User: The target is multifunctional acyl-CoA thioesterase I and protease I and lysophospholipase L1, from Bacillota.

Target sequence: MNKLADKIKNKKPVTIAFFGDSVTQGCFELRVAEGKTFEPVYRPWEAYSKKLQQIFEYCIKDTSVNILNYGISGDTATMGLARIDEMLCHKPDMVIVCFGLNDSTKDIDGIKEYKDSLEKIFEKFYGIQTIFMTPNMTNSRVYEFETNAEIIKLMEETAKRQNNGVMDEYMECARQICDKYKIMVCDCYKIWKDMEQIGIDTVKLLSNKINHPTESMHWLFAFELFKTILKST

Starting minibinder: GKKSKIEILVEALLKPTPEEALEFLKKNIPPDSEALEEAYKETEEKIEKNKGNEEKKKKLETLIKYLIIIKIFELLEEEKR

Predicted complex (target, then binder):
């Protein structure tokens, strides 16, 4: 019986740390700020970490689930590695890792750095129950109702990488590293790709129409993580 | 005690088939609005359209369950507002 499962069985409080980027932080649609910069709208109460907490508290009962949200907008796995000890000092019972969306902006050339950083991250998690959650798929097209030229350019760049298979290669790299380090994978990227393959318009499932899922789609992450955690117990 | 909406939706997700998930959802979250009725109807149509596709059956079954469950969450959250 693993440590998290033992605590749940004995009705002990558990702590789950969420380590990732803007999606983990709880960022959604883009807003144009003063000075023509883009910024995400931040709603941490809608993040999948909070939704997973609700699932545990309603379904398992008598168990307090403490959430440590260590998501930072814009972070790559390398940037996460640089701050990993600040999270680990809290000695979480479980860590849920989600990186790749920002890493992929370096196209194929960034895969080696992504791989190397994930390996170092998993080495730091030695002895800690860890799940790597693959992120959502990015946009496959420019959203037809977007009118801001700078946002359209960003949509074009991300769609090109998605359609050329760049994100697919990053996620396959992540799966291979997880297999090497015996890290459990919660493969949400595959679920998103499967949705697209059966004709669902996945761009409409994104709040910023680029790479941030809607509030509702954060339930998919929470449900899939819950299922993954149940299988490990 | 009475199950919360979250408990109902998680239990539906864990059903073996989308047919069983849909039947469970209809009993526990009855379609009392036009939007909810349409969501159930759309799910029934997806199940029927894919009934004979054995090669993709497992993948489609899982996705159909997620689609209905997430849609119901959306509608229930809108009703709270």
């Amino acid at each position: 019986m693993n440590k998290l499962a033992d605590k749940i069985k004995n009705k002990k409080p558990v702590t789950i740390a969420f380590f990732g980027d803007s999606v983990t932080q709880g960022c959604f649609e883009l807003r144009v700020a003063e000075g023509k910069t883009f910024e995400p709208v931040y709603r941490p109460w809608e993040a999948y970490s909070k939704k997973l907490q609700q699932i545990f508290e309603y379904c398992i009962k008598d168990t307090s689930v403490n959430i440590l949200n260590y998501g930072i907008s814009g972070d790559t796995a390398t940037m996460g590695l640089a701050r990993i000890d600040e999270m680990l000092c809290h000695k979480p019972d479980m860590v849920i890792v989600c990186f790749g969306l920002n890493d992929s902006t370096k196209d194929i050339d960034g895969i080696k750095e992504y791989k190397d950083s994930l390996e170092k991250i998993f080495e730091k998690f030695y002895g800690i129950q860890t799940i790597f959650m693959t992120p959502n798929m990015t946009n496959s097209r420019v959203y037809e109702f977007e009118t801001n030229a700078e946002i359209i350019k960003l949509m074009e760049e991300t769609a090109k990488r998605q359609n050329n298979g760049v994100m697919d290669e990053y996620m396959e790299c992540a799966r291979q590293i997880c297999d090497k380090y015996k890290i459990m994978v919660c493969d949400c990227y595959k679920i998103w790709k499967d949705m697209e393959q059966i004709g669902i318009d996945t761009v409409k499932l994104l709040s910023n129409k680029i790479n941030h899922p809607t509030e509702s789609m954060h339930w998919l992450f929470a449900f899939e993580l819950f299922k993954t955690i149940l299988k490990s117990t | 005690g009475k199950k919360s909406k979250i408990e109902i939706l998680v239990e539906a997700l864990l059903k073996p088939t989308p047919e069983e998930a849909l039947e469970f959802l209809k009993k526990n979250i009855p379609p009392d609005s036009e939007a909810l009725e349409e969501a159930y109807k759309e799910t029934e149509e997806k199940i029927e359209k894919n009934k004979g596709n054995e090669e993709k059956k497992k993948k489609l079954e899982t996705l159909i369950k997620y689609l209905i469950i997430i849609k119901i969450f959306e509608l229930l959250e809108e009703e709270k507002r």

All structures and outcomes here are predictions, untested by experiment.

Is predicted binding worse or better with E to F at position 7, L to A at position 14 and L to Q at position 63? Binder E7 forms a salt bridge with target K61, L14 touches target K227, and L63 meets target D194, M195 and I198.

Model: Much worse. No reliable complex emerges. Losing a charge pair and greasy contacts together may be responsible, and the starting design remains the template.

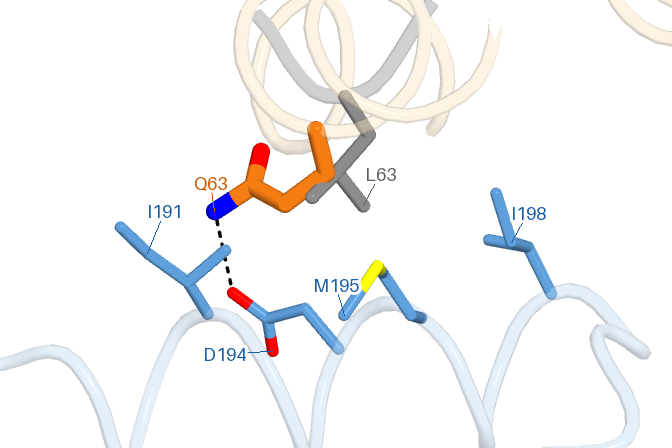
L to Q at position 63, old side chain gray and new orange, with target I191, D194, M195 and I198 in blue. Dashes in these pictures mark polar contacts in a single prediction; some don't hold up in repeat predictions, and the text doesn't count them.

User: Would the binder be predicted to bind better or worse after I to V at position 69 and E to Q at position 74? I69 touches target F223, and E74 hydrogen-bonds to target S216.

Model: Worse, by prediction. V69 still reaches F223, but Q74 only grazes S216, so the missing hydrogen bond may contribute.

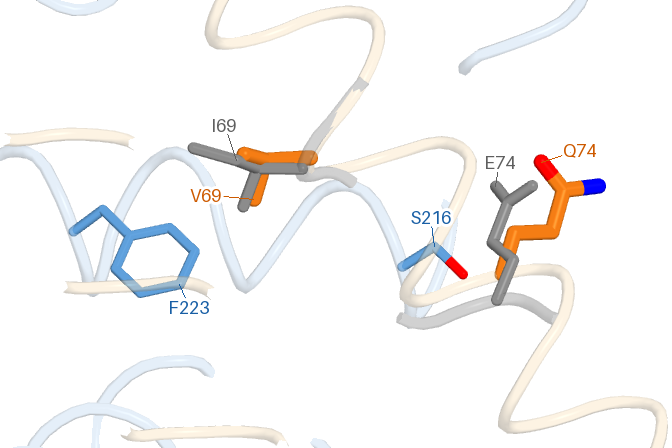
E to Q at position 74 and I to V at position 69, with target S216 and F223.

User: For tighter predicted binding, is it worth synthesizing the variant with E to D at position 7, L to F at position 13 and I to E at position 69? E7 pairs with target K61, while L13 and I69 touch target F223.

Model: No, predicted binding is much worse. The binder's placement is uncertain, though a carboxylate beside F223's nonpolar ring is plausibly costly.

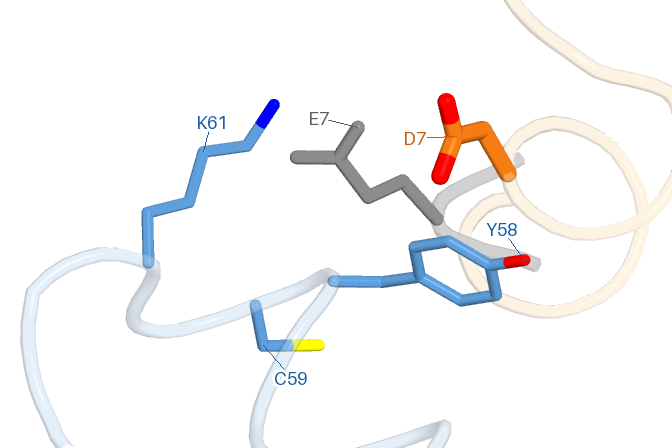
E to D at position 7, with target Y58, C59 and K61.

User: Is modelled binding worse or better with S to A at position 4, V to R at position 10 and L to A at position 67? S4 touches target Y58, V10 sits among target I55, C59, F223 and F226, and L67 meets target I200.

Model: Much worse in the prediction, with no convincing bound arrangement. Long, charged arginine probably suits that hydrophobic patch poorly.

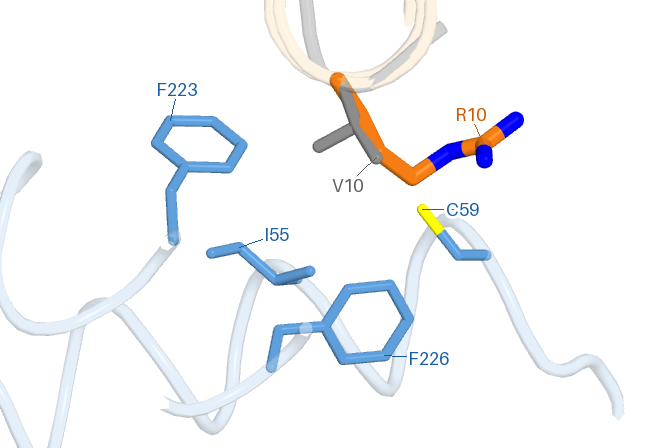
V to R at position 10, with target I55, C59, F223 and F226.

User: Would it be expected to bind better or worse after L to D at position 14, L to H at position 63 and I to A at position 70? L14 touches target K227, L63 lies by target M195, and I70 covers target S216, M217 and L220.

Model: Much worse, as modelled. There are no trustworthy contacts to inspect, but all three substitutions remove hydrophobic surface, a likely cause.

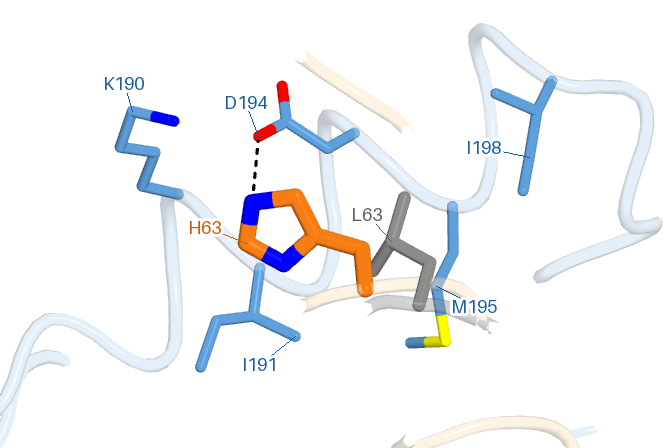
L to H at position 63, with target D194, M195 and I198.

User: Is E to Q at position 7 with I to L at position 69 worth making? E7 pairs with target K61, and I69 rests against target F223.

Model: No, it is predicted to bind worse. Q7 trades the salt bridge for a hydrogen bond to target Y58's backbone, and L69 loses steady contact. Either loss could matter.

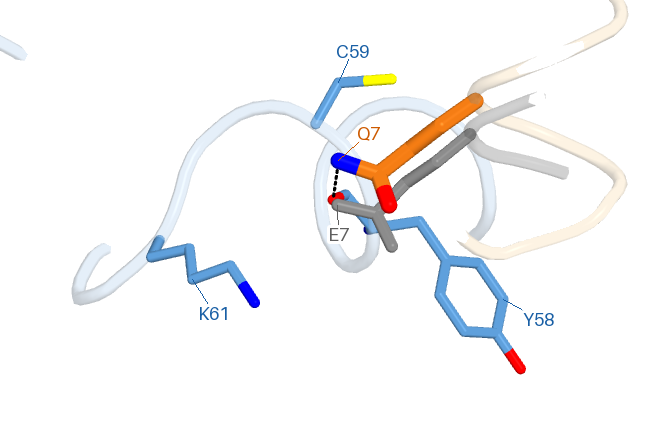
E to Q at position 7, with target Y58, C59 and K61.

User: Is computed binding worse or better with L to V at position 67 and F to L at position 73? L67 touches target I200, and F73 meets target W219 and F223.

Model: Much better, by prediction, and this variant becomes the template. L73 keeps both aromatic partners, V67 just brushes I200, and binder Y66 gains a hydrogen bond to target E224's backbone. Smaller hydrophobic side chains may let the helix settle better, though neither substitution can take sole credit.

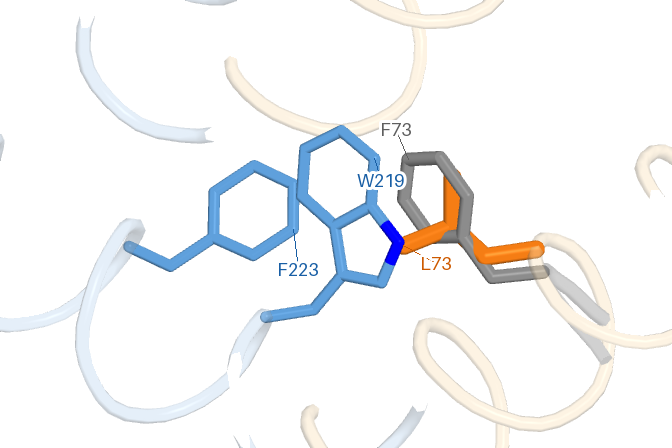
F to L at position 73, with target W219 and F223.

User: Would it be predicted to bind better or worse after V to A at position 10, L to F at position 14 and E to P at position 54? V10 touches target C59, F223 and F226, L14 skims target K227 and L230, and E54 has no stable target partner.

Model: Better, as computed, so all three carry forward. A10 retains only F223, while F14 lies against F226, K227 and L230, and P54 stays off the interface. The added ring may more than repay the smaller residue one helical turn away.

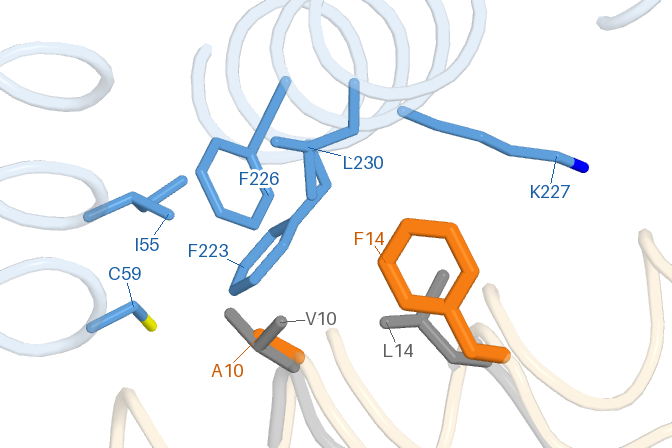
V to A at position 10 and L to F at position 14, with target F223, F226, K227 and L230.

User: Is it worth synthesizing L to F at position 13, F to W at position 14 and E to D at position 74? L13 touches target F223 and K227, F14 covers target F226, K227 and L230, and E74 hydrogen-bonds to target S216.

Model: No, expected binding is much worse. W14 and D74 keep those partners, but F13 loses F223, and binder Y66 loses its bond to the target backbone. The larger rings may disturb the fit.

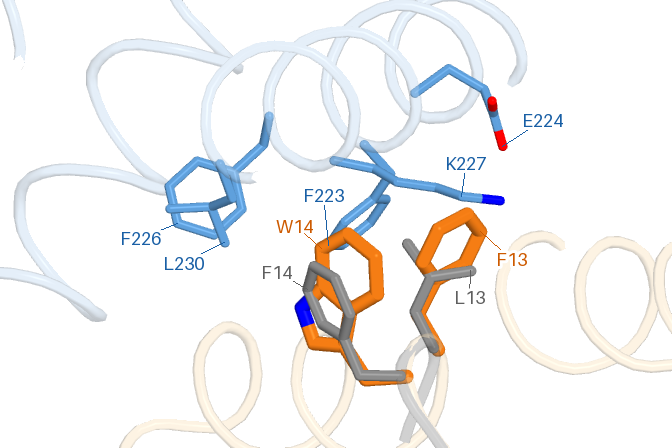
F to W at position 14 and L to F at position 13, with target F223, F226, K227 and L230.

User: Is modelled binding worse or better with S to Y at position 4, K to S at position 59 and L to F at position 63? S4 touches target Y58, K59 hydrogen-bonds to target Q197, and L63 meets target I191, D194, M195 and I198.

Model: Predicted binding is much worse. Y4 disengages, S59 lacks the hydrogen bond, and F63 exchanges I191 and D194 for target I200. Serine may be too short here, and phenylalanine too bulky.

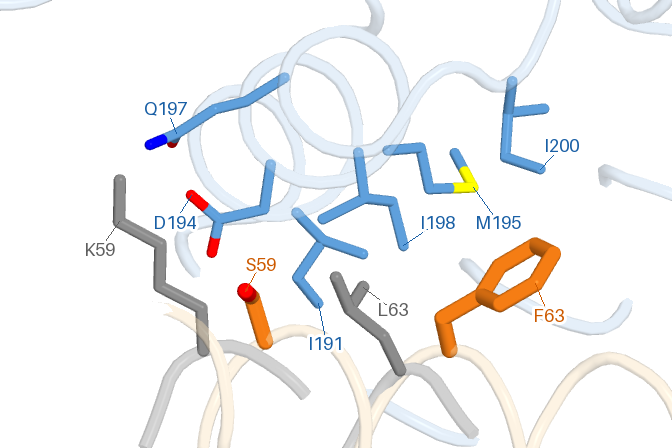
L to F at position 63 and K to S at position 59, with target D194, M195, Q197 and I200.

User: Would it be expected to bind better or worse after E to V at position 7, L to Y at position 13 and L to W at position 60? E7 pairs with target K61, L13 touches target F223 and K227, and L60 meets target I198.

Model: Worse, as modelled. V7 cannot form the salt bridge, Y13 shifts from K227 to target E224, and W60 adds no partners. Binder Y66 also loses F223 and its bond to the target backbone, probably adding to the cost.

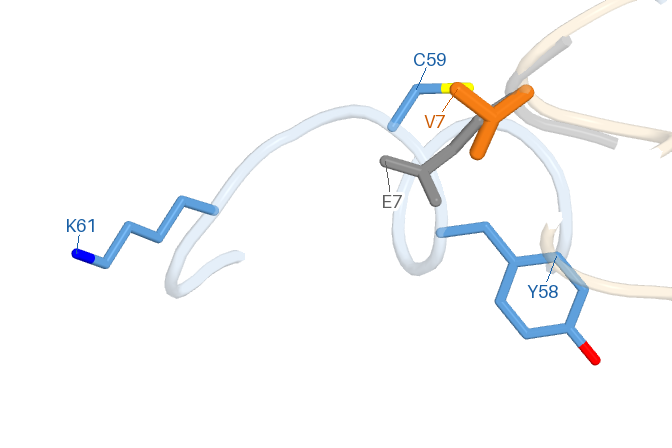
E to V at position 7, with target Y58, C59 and K61.

User: Is I to L at position 69 with L to I at position 73 worth making? I69 touches target F223, and L73 touches target W219.

Model: No, it is predicted to bind much worse. Neither new residue holds a steady contact, and binder Y66 again loses F223 and the backbone bond. These side chains are isomers, so branching appears to matter.

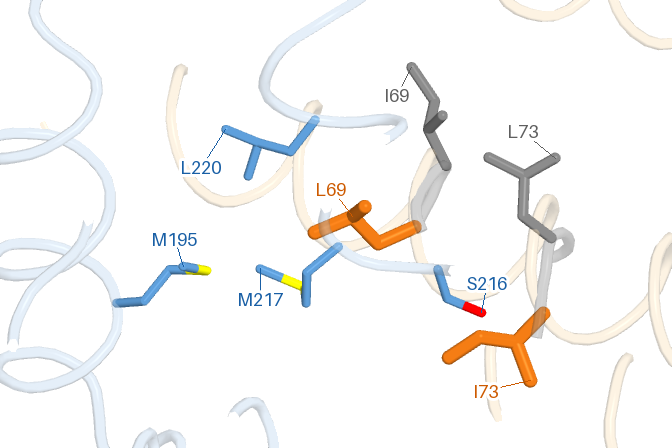
L to I at position 73 and I to L at position 69, with the old binder overlaid on the new pose and target M195, S216, M217 and L220.

User: Is computed binding worse or better with L to A at position 63, E to Q at position 77 and K to N at position 80? L63 touches target I191, D194, M195 and I198; the others lack lasting target contacts.

Model: Better, by prediction, making this the template. A63 keeps D194 and M195, Q77 grazes target E215 and S216, and N80 stays clear. Binder K46 gains a hydrogen bond to target I198's backbone, and binder K59's backbone bonds to target K190. Alanine may allow a closer approach, while glutamine may ease repulsion from E215.

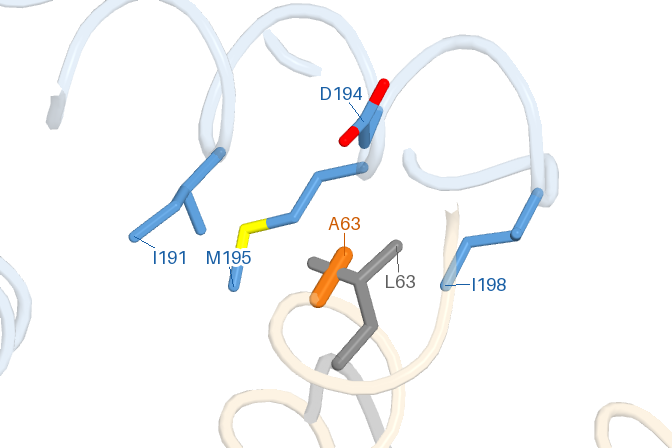
L to A at position 63, with target I191, D194, M195 and I198.

User: Would it be predicted to bind better or worse after A to K at position 63, Y to I at position 66 and I to L at position 70? A63 touches target D194 and M195. Y66 hydrogen-bonds to target E224 amid I191, L220 and F223, and I70 meets target S216, M217, W219 and L220.

Model: Much worse, as computed, and no dependable binding mode appears. Isoleucine lacks tyrosine's ring and hydroxyl, a plausible cause, though the other substitutions may contribute.

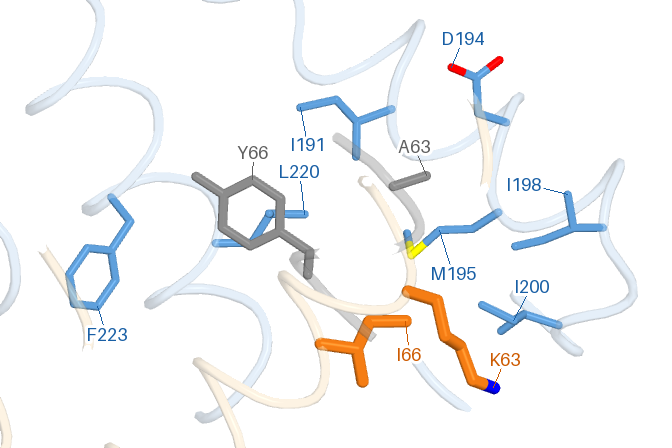
Y to I at position 66 and A to K at position 63, with target I191, M195, L220 and F223.

User: For tighter predicted binding, is K to A at position 5 with E to S at position 61 worth synthesizing? Neither binder residue steadily touches the target.

Model: Probably not; predicted binding looks unchanged. A5 and S61 also stay off the interface, which likely explains it. The template stands.

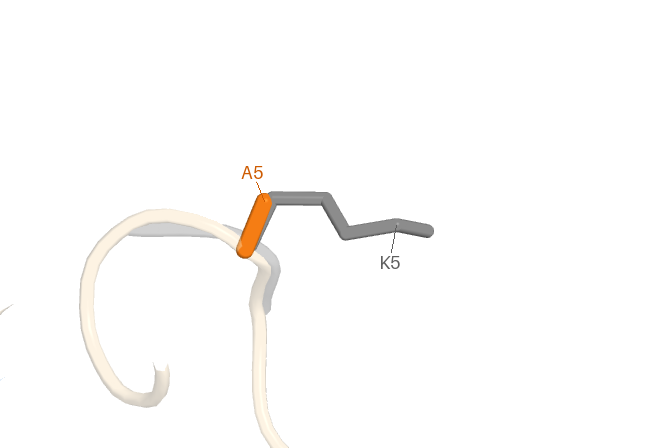
K to A at position 5, with no target residue close enough to draw.

User: Is modelled binding worse or better with K to M at position 59, L to V at position 60 and A to M at position 63? K59 forms a salt bridge with target D194 and a hydrogen bond with Q197. L60 touches those two and target I198, and A63 meets target D194 and M195.

Model: Much worse in the prediction. M59 loses those polar links, V60 hardly reaches I198, and binder K46 lets go of I198. M63 gains partners, but its bulk may hold the helix away.

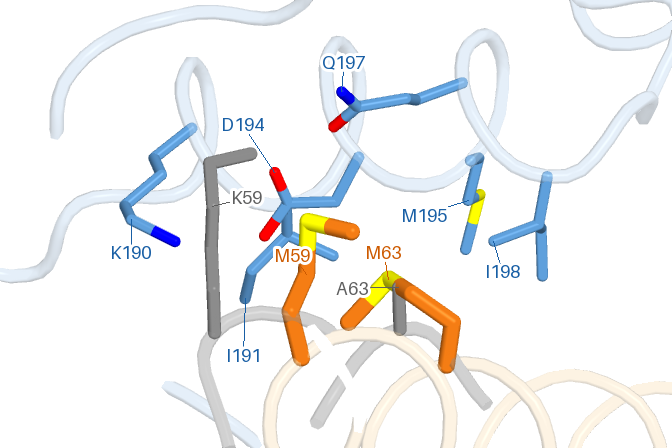
A to M at position 63 and K to M at position 59, with target I191, D194, Q197 and I198.

User: Which design is best overall, and what does this target want?

Model: The best is the template carrying A10, F14, P54, A63, V67, L73, Q77 and N80, with much better predicted binding than the start.

Its sequence: GKKSKIEILAEALFKPTPEEALEFLKKNIPPDSEALEEAYKETEEKIEKNKGNPEKKKKLETAIKYVIIIKILELLQEENR

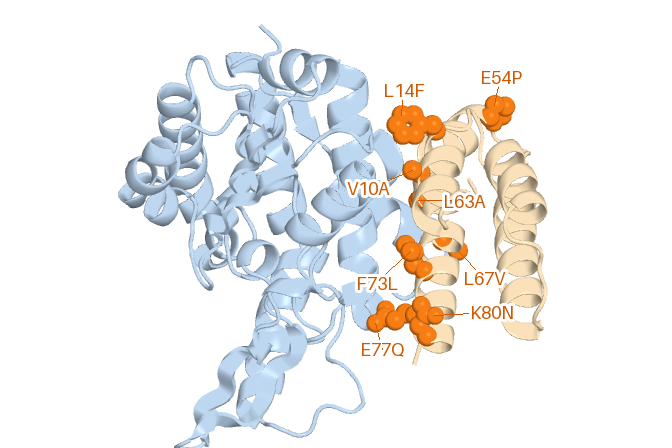
The final complex, target pale blue and binder pale orange, with side chains that differ from the start as orange spheres.

The predictions favor a closely fitted hydrophobic face across two binder helices. At its center, Y66 lies against target L220 and F223 and hydrogen-bonds to E224, with the binder's aliphatic I70 and L13 covering nearby surface. They favor phenylalanine at binder position 14 alongside alanine at 10, and compact side chains on the other helix: alanine at 63, valine at 67 and leucine at 73. These arrive in combinations, so their individual benefits remain inferences.

At the edges, the predictions favor keeping binder E7 opposite target K61, binder K59 opposite target D194, and binder E74 beside target S216. They argue against variants that put charge at binder positions 10 or 69, add bulk at 13 or 63, swap the branching at 69 and 73, or give up the tyrosine at 66.